Editing a minibinder against a DUF6985 protein

The binder covers a stretch of the target's beta strands, together with the loops and short helices around them. This surface mixes many acidic side chains with aromatic and aliphatic ones. The target is a DUF6985 domain-containing protein from an unclassified Pseudophaeobacter, and the sequence shown may be just one domain of it.

Target sequence: MEFFFDRYFWQAQLQSEDWAAFTGGTAILLTFAPEGRDESPLRADERALADWVERNLAQQKPHVLAAIYQAYPDLRQQFFVDFDIEENIQDLPSLETMQDLVQVIDLIGVNVHQISNDGIPYVGYEFSCAWDEEHGLGVLMHRDRIVELGAADVAMTLWMVEEDLDADGS

The binder has 75 residues and three helices.

Starting design: MRRSWRGRSRELVQRRRLVTAKVLYQSREVSKGGRDEVRLIIEEAYYALMREGVPLETVYRLIDRLIEELKARAR

Here is the predicted structure of the unmutated complex.
Amino acid sequence: MEFFFDRYFWQAQLQSEDWAAFTGGTAILLTFAPEGRDESPLRADERALADWVERNLAQQKPHVLAAIYQAYPDLRQQFFVDFDIEENIQDLPSLETMQDLVQVIDLIGVNVHQISNDGIPYVGYEFSCAWDEEHGLGVLMHRDRIVELGAADVAMTLWMVEEDLDADGS
Amino acid sequence: MRRSWRGRSRELVQRRRLVTAKVLYQSREVSKGGRDEVRLIIEEAYYALMREGVPLETVYRLIDRLIEELKARAR
Repeated sequence: MEFFFDRYFWQAQLQSEDWAAFTGGTAILLTFAPEGRDESPLRADERALADWVERNLAQQKPHVLAAIYQAYPDLRQQFFVDFDIEENIQDLPSLETMQDLVQVIDLIGVNVHQISNDGIPYVGYEFSCAWDEEHGLGVLMHRDRIVELGAADVAMTLWMVEEDLDADGS
Repeated sequence: MRRSWRGRSRELVQRRRLVTAKVLYQSREVSKGGRDEVRLIIEEAYYALMREGVPLETVYRLIDRLIEELKARAR
């Protein structure tokens, strides 16, 4: 991976055939330490965390999609209730399979947190979504476990990572 | 004429992402990259405003001002 520094964080572009339907065939933007880092080059241990994520995007995909798919009916229903409007049903259809999520989410980027547990980084998936255009959708993970699902900023949130570690290692 | 949610949401989330990164980076610079009371104050304030649904532009302006005040006091 070739990293570049963009104001606040180190970023790289990744290609993933497994995620291509959700990116529209474009590269995935990977960000290291979304909570902020200086512009000194990434160390070998930092690169190793990012490399783990590159190798495991395909493995994590079904877990991420399953969590979103399970949440979608409630998110869809809450949208209609909250806005007290009849939206275009084509924008928020009922979905029959996890693959149908392509109709309502796009993967914008993947965040590699500088905090790890057992040598495995926390990973945040960041999406745009049809039911909340302003806040988006974020999924924070460790290994195959969903730590948190919420607005897109969940995928960037260091203190949620720290709280998960504290609860696990109490 | 209504546009696709994809273009609107992508643009809004990307703008939010950049401002969120700014907030998180600056909070760590004030705390010198460690977990401390100042960093926690900034981040707790940011997420509290976001949970309350305060308009994003208002959140960013208030948090930017908070960060600048804390930087000035730390000198």

Nothing here is measured: the structures are predicted, and every binding outcome is inferred from them. Each mutant is made from and compared with the current lead, the best design so far. Edits always refer to the binder.

With W5K and K22I, both in helix 1, predicted binding weakens. In the starting design, binder Trp5 nestles among the target's Val104, Ile105, Cys129 and Ala130, while binder Lys22 rests against target Tyr8. The mutant cannot be placed reliably on the target, so its contacts are unknown. Putting a charge where a large ring meets nonpolar residues is a plausible cause, although K22I may contribute. The starting design remains the current lead.

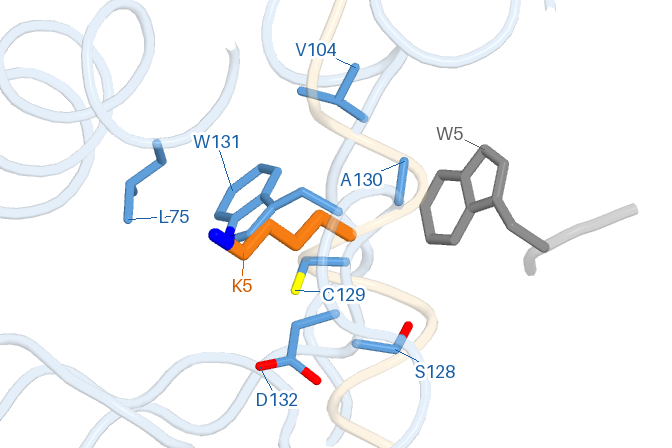
W5K, overlaid on the earlier pose, with the old side chain gray, the new one orange and target residues, including Val104, Cys129 and Ala130, blue. Each close-up shows one of several predicted models, with close polar atoms joined by dashes; a bond that most other predictions lack is treated as absent in the text.

Versus the current lead, R16Y is predicted to bind about equally well. Binder Arg16, in helix 1, forms a salt bridge with target Asp153 and a hydrogen bond to the backbone of target His135. Tyrosine lies against the target's His135, Ala152 and Asp153, and hydrogen bonds to that aspartate. One set of interactions seems to offset the other, and the edit is not kept.

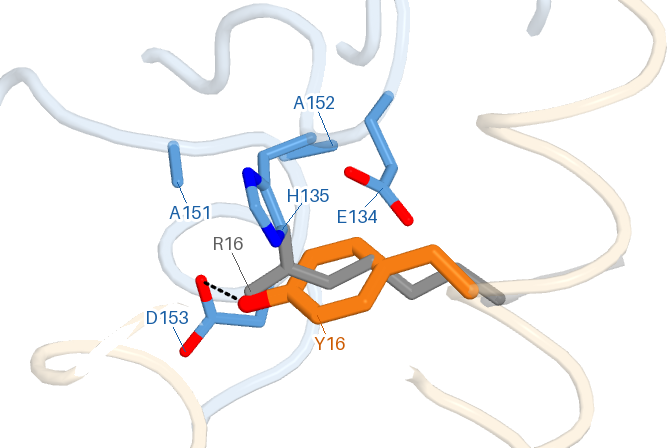
R16Y beside target His135, Ala152 and Asp153.

The mutant carrying R16N and R39M shows essentially unchanged predicted binding. Binder Asn16 gives up arginine's contacts for a hydrogen bond to the backbone of target Glu134. In helix 2, binder Arg39 only grazes target Glu162, and methionine finds no lasting partner. Together with R16Y, this suggests that position 16 does not need a positive charge. Neither edit is retained.

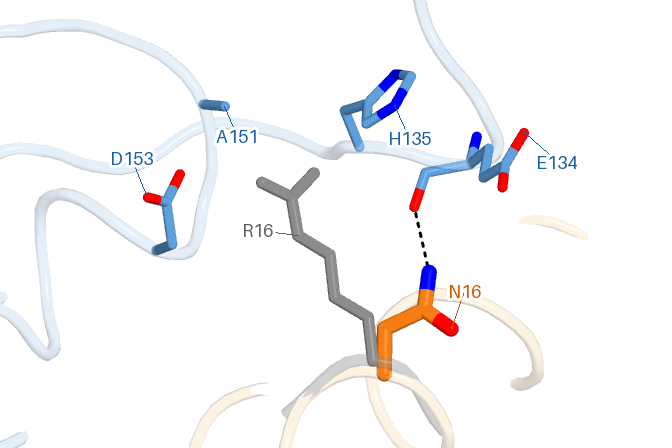
R16N beside target Glu134, His135 and Asp153.

Under E43F, modelled binding to the target is better. Binder Glu43, in helix 2, just brushes target Trp159, whereas phenylalanine lies against target Glu35. New salt bridges join binder Arg39 to target Glu35 and binder Arg16 to target Glu126, though the binder's Arg6 and Ser9 lose hydrogen bonds to the target backbone. Removing a negative charge from an acidic neighbourhood may matter as much as adding a ring. This mutant becomes the current lead.

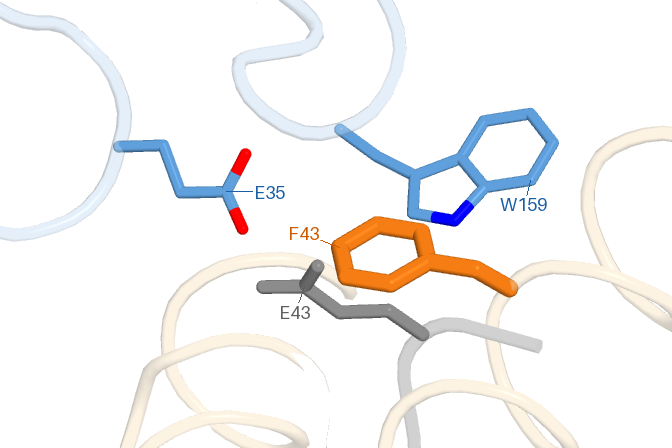
E43F with target Glu35 and Trp159.

With R17L and F43I installed, the design is expected to be a far inferior binder. Binder Arg17, in helix 1, hydrogen bonds to target Thr31 and pairs with target Glu126, and leucine can do neither. Isoleucine also removes the ring that meets target Glu35. No dependable arrangement of the complex emerges, so the loss of arginine's polar bonds is only a likely explanation, inseparable from F43I. Both edits are dropped.

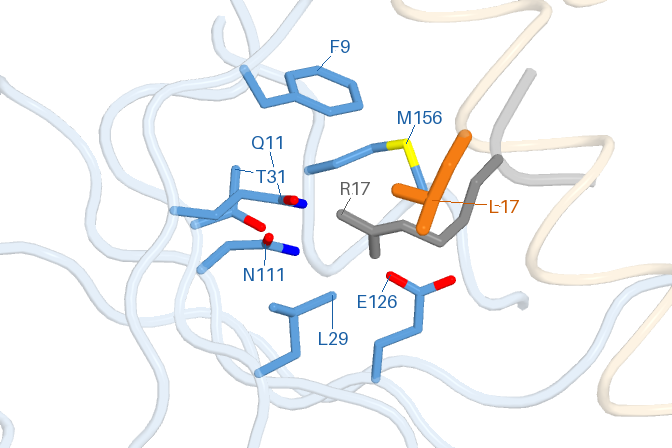
R17L among target Thr31, Asn111, Glu126 and Met156.

For binding to the target, the pair Y46H and Y47R is predicted to be beneficial. Both sit in helix 2. Binder His46 touches target Asp153, as tyrosine does, while binder Arg47 preserves the contact with target Met160 and adds a salt bridge to target Glu148. The binder's Phe43 moves from target Glu35 to target Trp159, which binder Arg39 now also meets. The new charge pair suits this acidic surface, but neither edit is tested alone. Both enter the current lead.

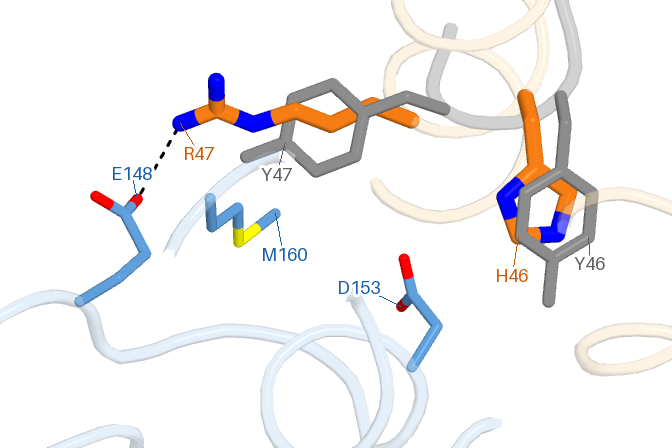
Y46H and Y47R with target Glu148, Asp153 and Met160.

With W5F and R51Y, computed binding weakens. Binder Phe5 retains most of tryptophan's neighbours but no longer reaches target Ala130, and binder Arg6 loses its hydrogen bond to the backbone of target Val102. Binder position 51, in helix 2, has no stable target contact before or after. The smaller ring may fill its site less well, although an effect of R51Y cannot be excluded. The current lead stands.

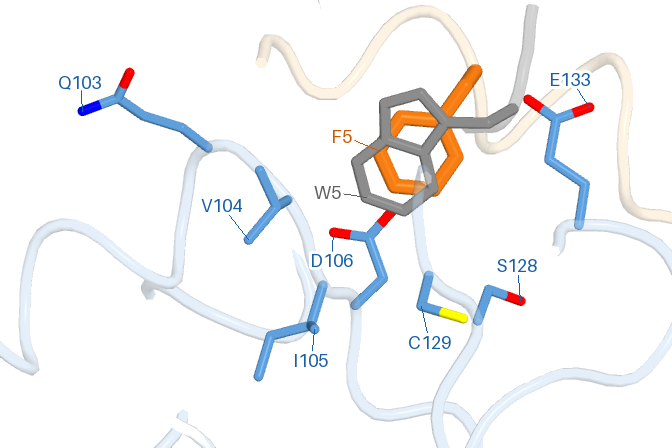
W5F among target Val104, Ile105, Asp106, Ser128 and Cys129.

Compared with the current lead, R15N is modelled to bind about as well. Neither arginine nor asparagine at this helix 1 position engages the target consistently, which probably explains the tolerance. Contacts between binder Arg8 and target Glu133, and between binder Thr20 and target Asp153, lapse at no evident cost. The edit is set aside.

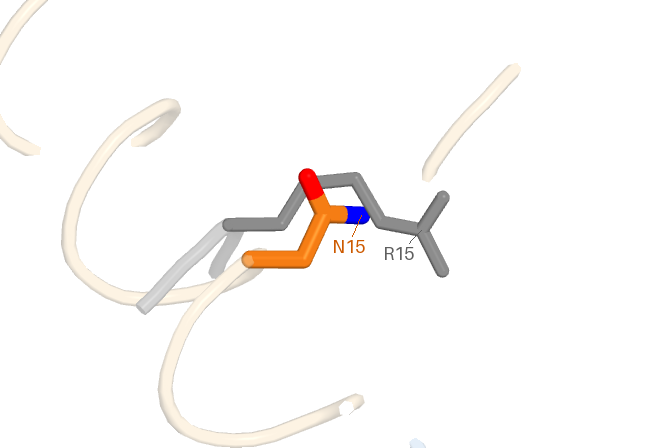
R15N, with no target residue near enough to draw.

The R8L mutant shows little change in predicted binding. Binder Arg8, in helix 1, lies against target Glu133, which leucine scarcely reaches, and binder Leu12 loses touch with target Glu134. These contacts with the target's acidic loop appear to contribute little. The current lead keeps Arg8.

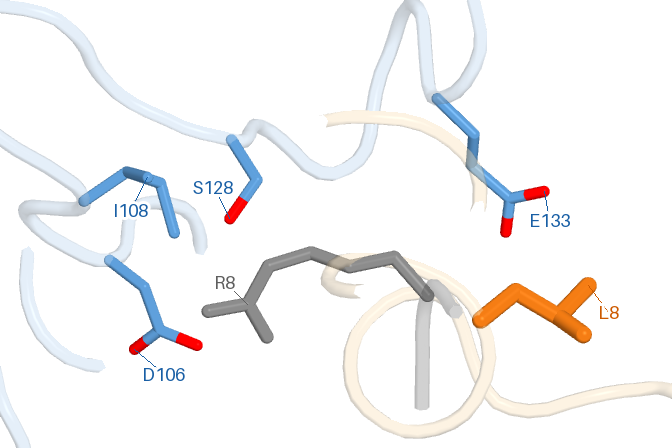
R8L with target Asp106, Ile108, Ser128 and Glu133.

Under T58E and Y60L, predicted binding is far better. Both positions lie in helix 3, and neither has a persistent target contact before or after, so the contacts do not explain the gain. An effect on how the binder's own helices fit together is possible but unproven. Both edits are carried into the current lead.

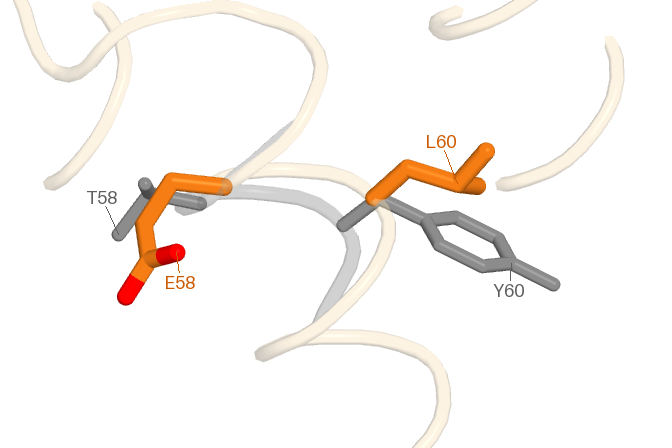
T58E and Y60L, with no target residue close enough to show.

With R28E in place, the design is predicted to be a much poorer binder. Binder Arg28, in helix 1, rests on target Gly36, while glutamate makes no lasting contact. Binder Arg39 also loses target Trp159. The target loop here carries Glu35 and Asp38, so repulsion of the new negative charge is a reasonable inference. The edit is discarded.

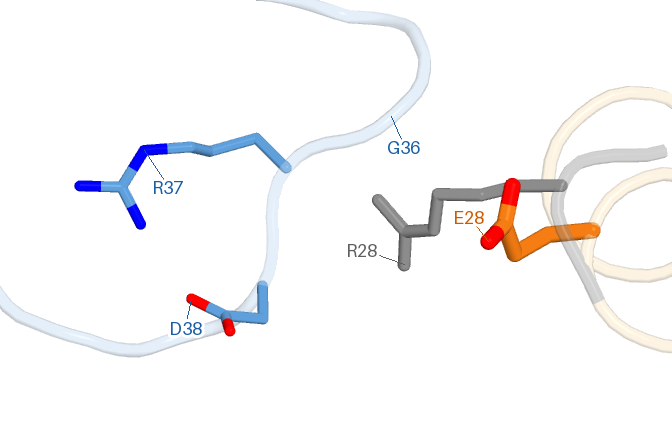
R28E near target Gly36, Arg37 and Asp38.

For predicted binding, V13Y with R73K is roughly neutral. Binder Val13, in helix 1, touches target Ile108, and tyrosine reaches target Ser128 as well. Binder position 73, in helix 3, stays out of the interface. Elsewhere, binder Arg51 gains a salt bridge to target Glu134 while binder Arg16 leaves target His135. Added contacts need not add up to a better design, and neither edit is kept.

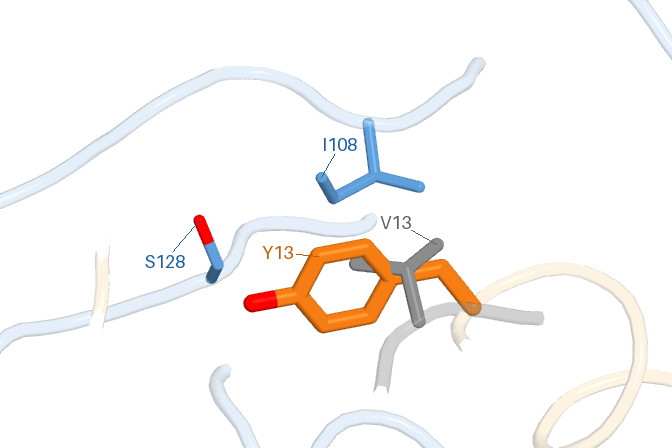
V13Y with target Ile108 and Ser128.

With L40M, modelled binding weakens. Binder Leu40, in helix 2, sits against target Trp159, and methionine fails to hold that contact. Branched leucine may fit the ring better than a more flexible chain does. New contacts from binder Arg28 to the backbone of target Glu35, and from binder His46 to target Glu134, evidently do not compensate. Leucine stays.

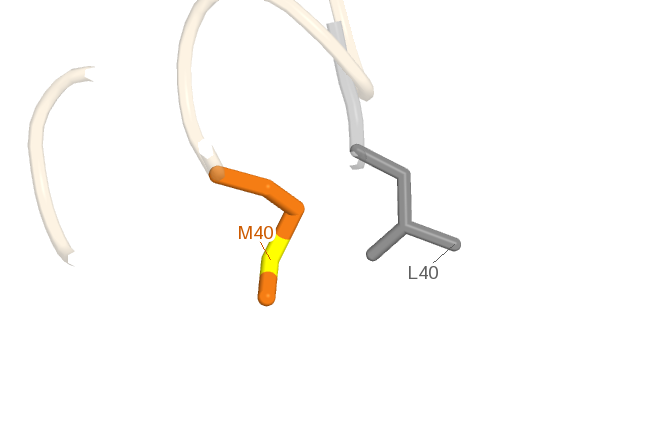
L40M, with the old binder overlaid on the new pose and no target residue near enough to draw.

Against the current lead, Y25R is expected to bind worse. Binder Tyr25, in helix 1, has no regular target partner at this stage, whereas arginine reaches target Tyr8. A contact is gained, so the contacts leave this decline unexplained. The edit is not adopted.

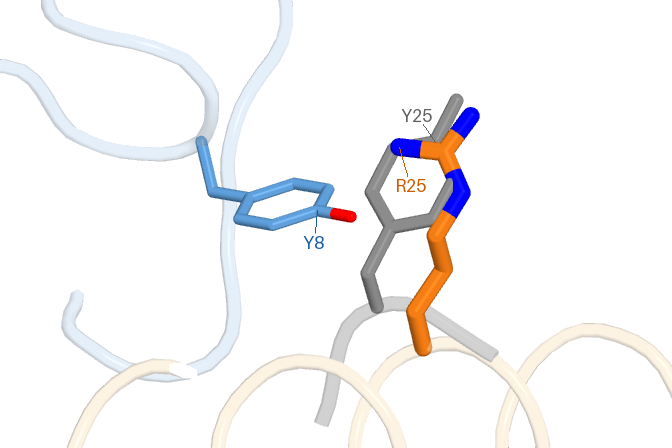
Y25R beside target Tyr8.

The mutant carrying R17N and L24Y shows far poorer predicted binding. Binder Asn17 hydrogen bonds to target Glu126 and touches target Met156, but lacks arginine's salt bridge and its bond to target Thr31. Further along helix 1, binder Tyr24 keeps leucine's contact with target Glu35 and trades the target's Met156 for Thr157. Binder Arg39 loses target Trp159. As with R17L, a short neutral side chain seems a poor substitute for arginine, though the accompanying edit again clouds the inference. Both edits are dropped.

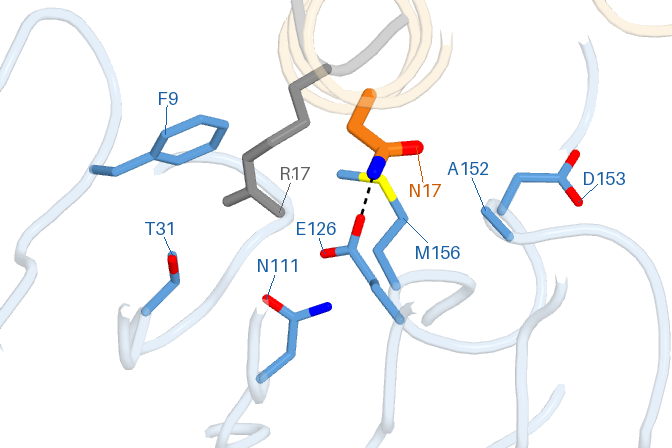
R17N among target Thr31, Asn111, Glu126 and Met156.

The best design overall carries E43F, Y46H, Y47R, T58E and Y60L. It is predicted to bind far better than the start, with a confidently modelled interface.

Final design: MRRSWRGRSRELVQRRRLVTAKVLYQSREVSKGGRDEVRLIIFEAHRALMREGVPLEEVLRLIDRLIEELKARAR

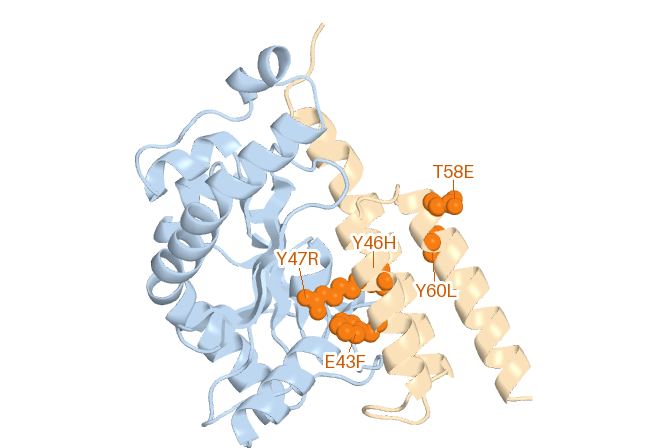
The final complex, with the target pale blue, the binder pale orange and side chains that differ from the start as orange spheres.

The predictions favor a binder that meets this target's acidic residues with arginines and covers its nonpolar patches with closely fitting side chains. On helix 1, that means a large aromatic Trp5 against the target's Val104, Ile105 and Ala130, and a long, positive Arg17 reaching the target's Thr31 and Glu126, though neither position is edited alone. Binder Arg6 pairs with target Asp106 but is untested. On helix 2, the favored arrangement places hydrophobic Leu40 and Phe43 against target Trp159, His46 beside target Asp153, and Arg47 opposite target Glu148. The binder's Glu58 and Leu60 are favored as a pair, despite lying outside the interface.

Binder positions 8, 13, 15 and 16 tolerate the replacements tried. The predictions argue against a negative charge at binder position 28, methionine at 40 and arginine at 25, and, more tentatively, against shrinking or charging Trp5 or replacing Arg17 with a shorter, neutral residue.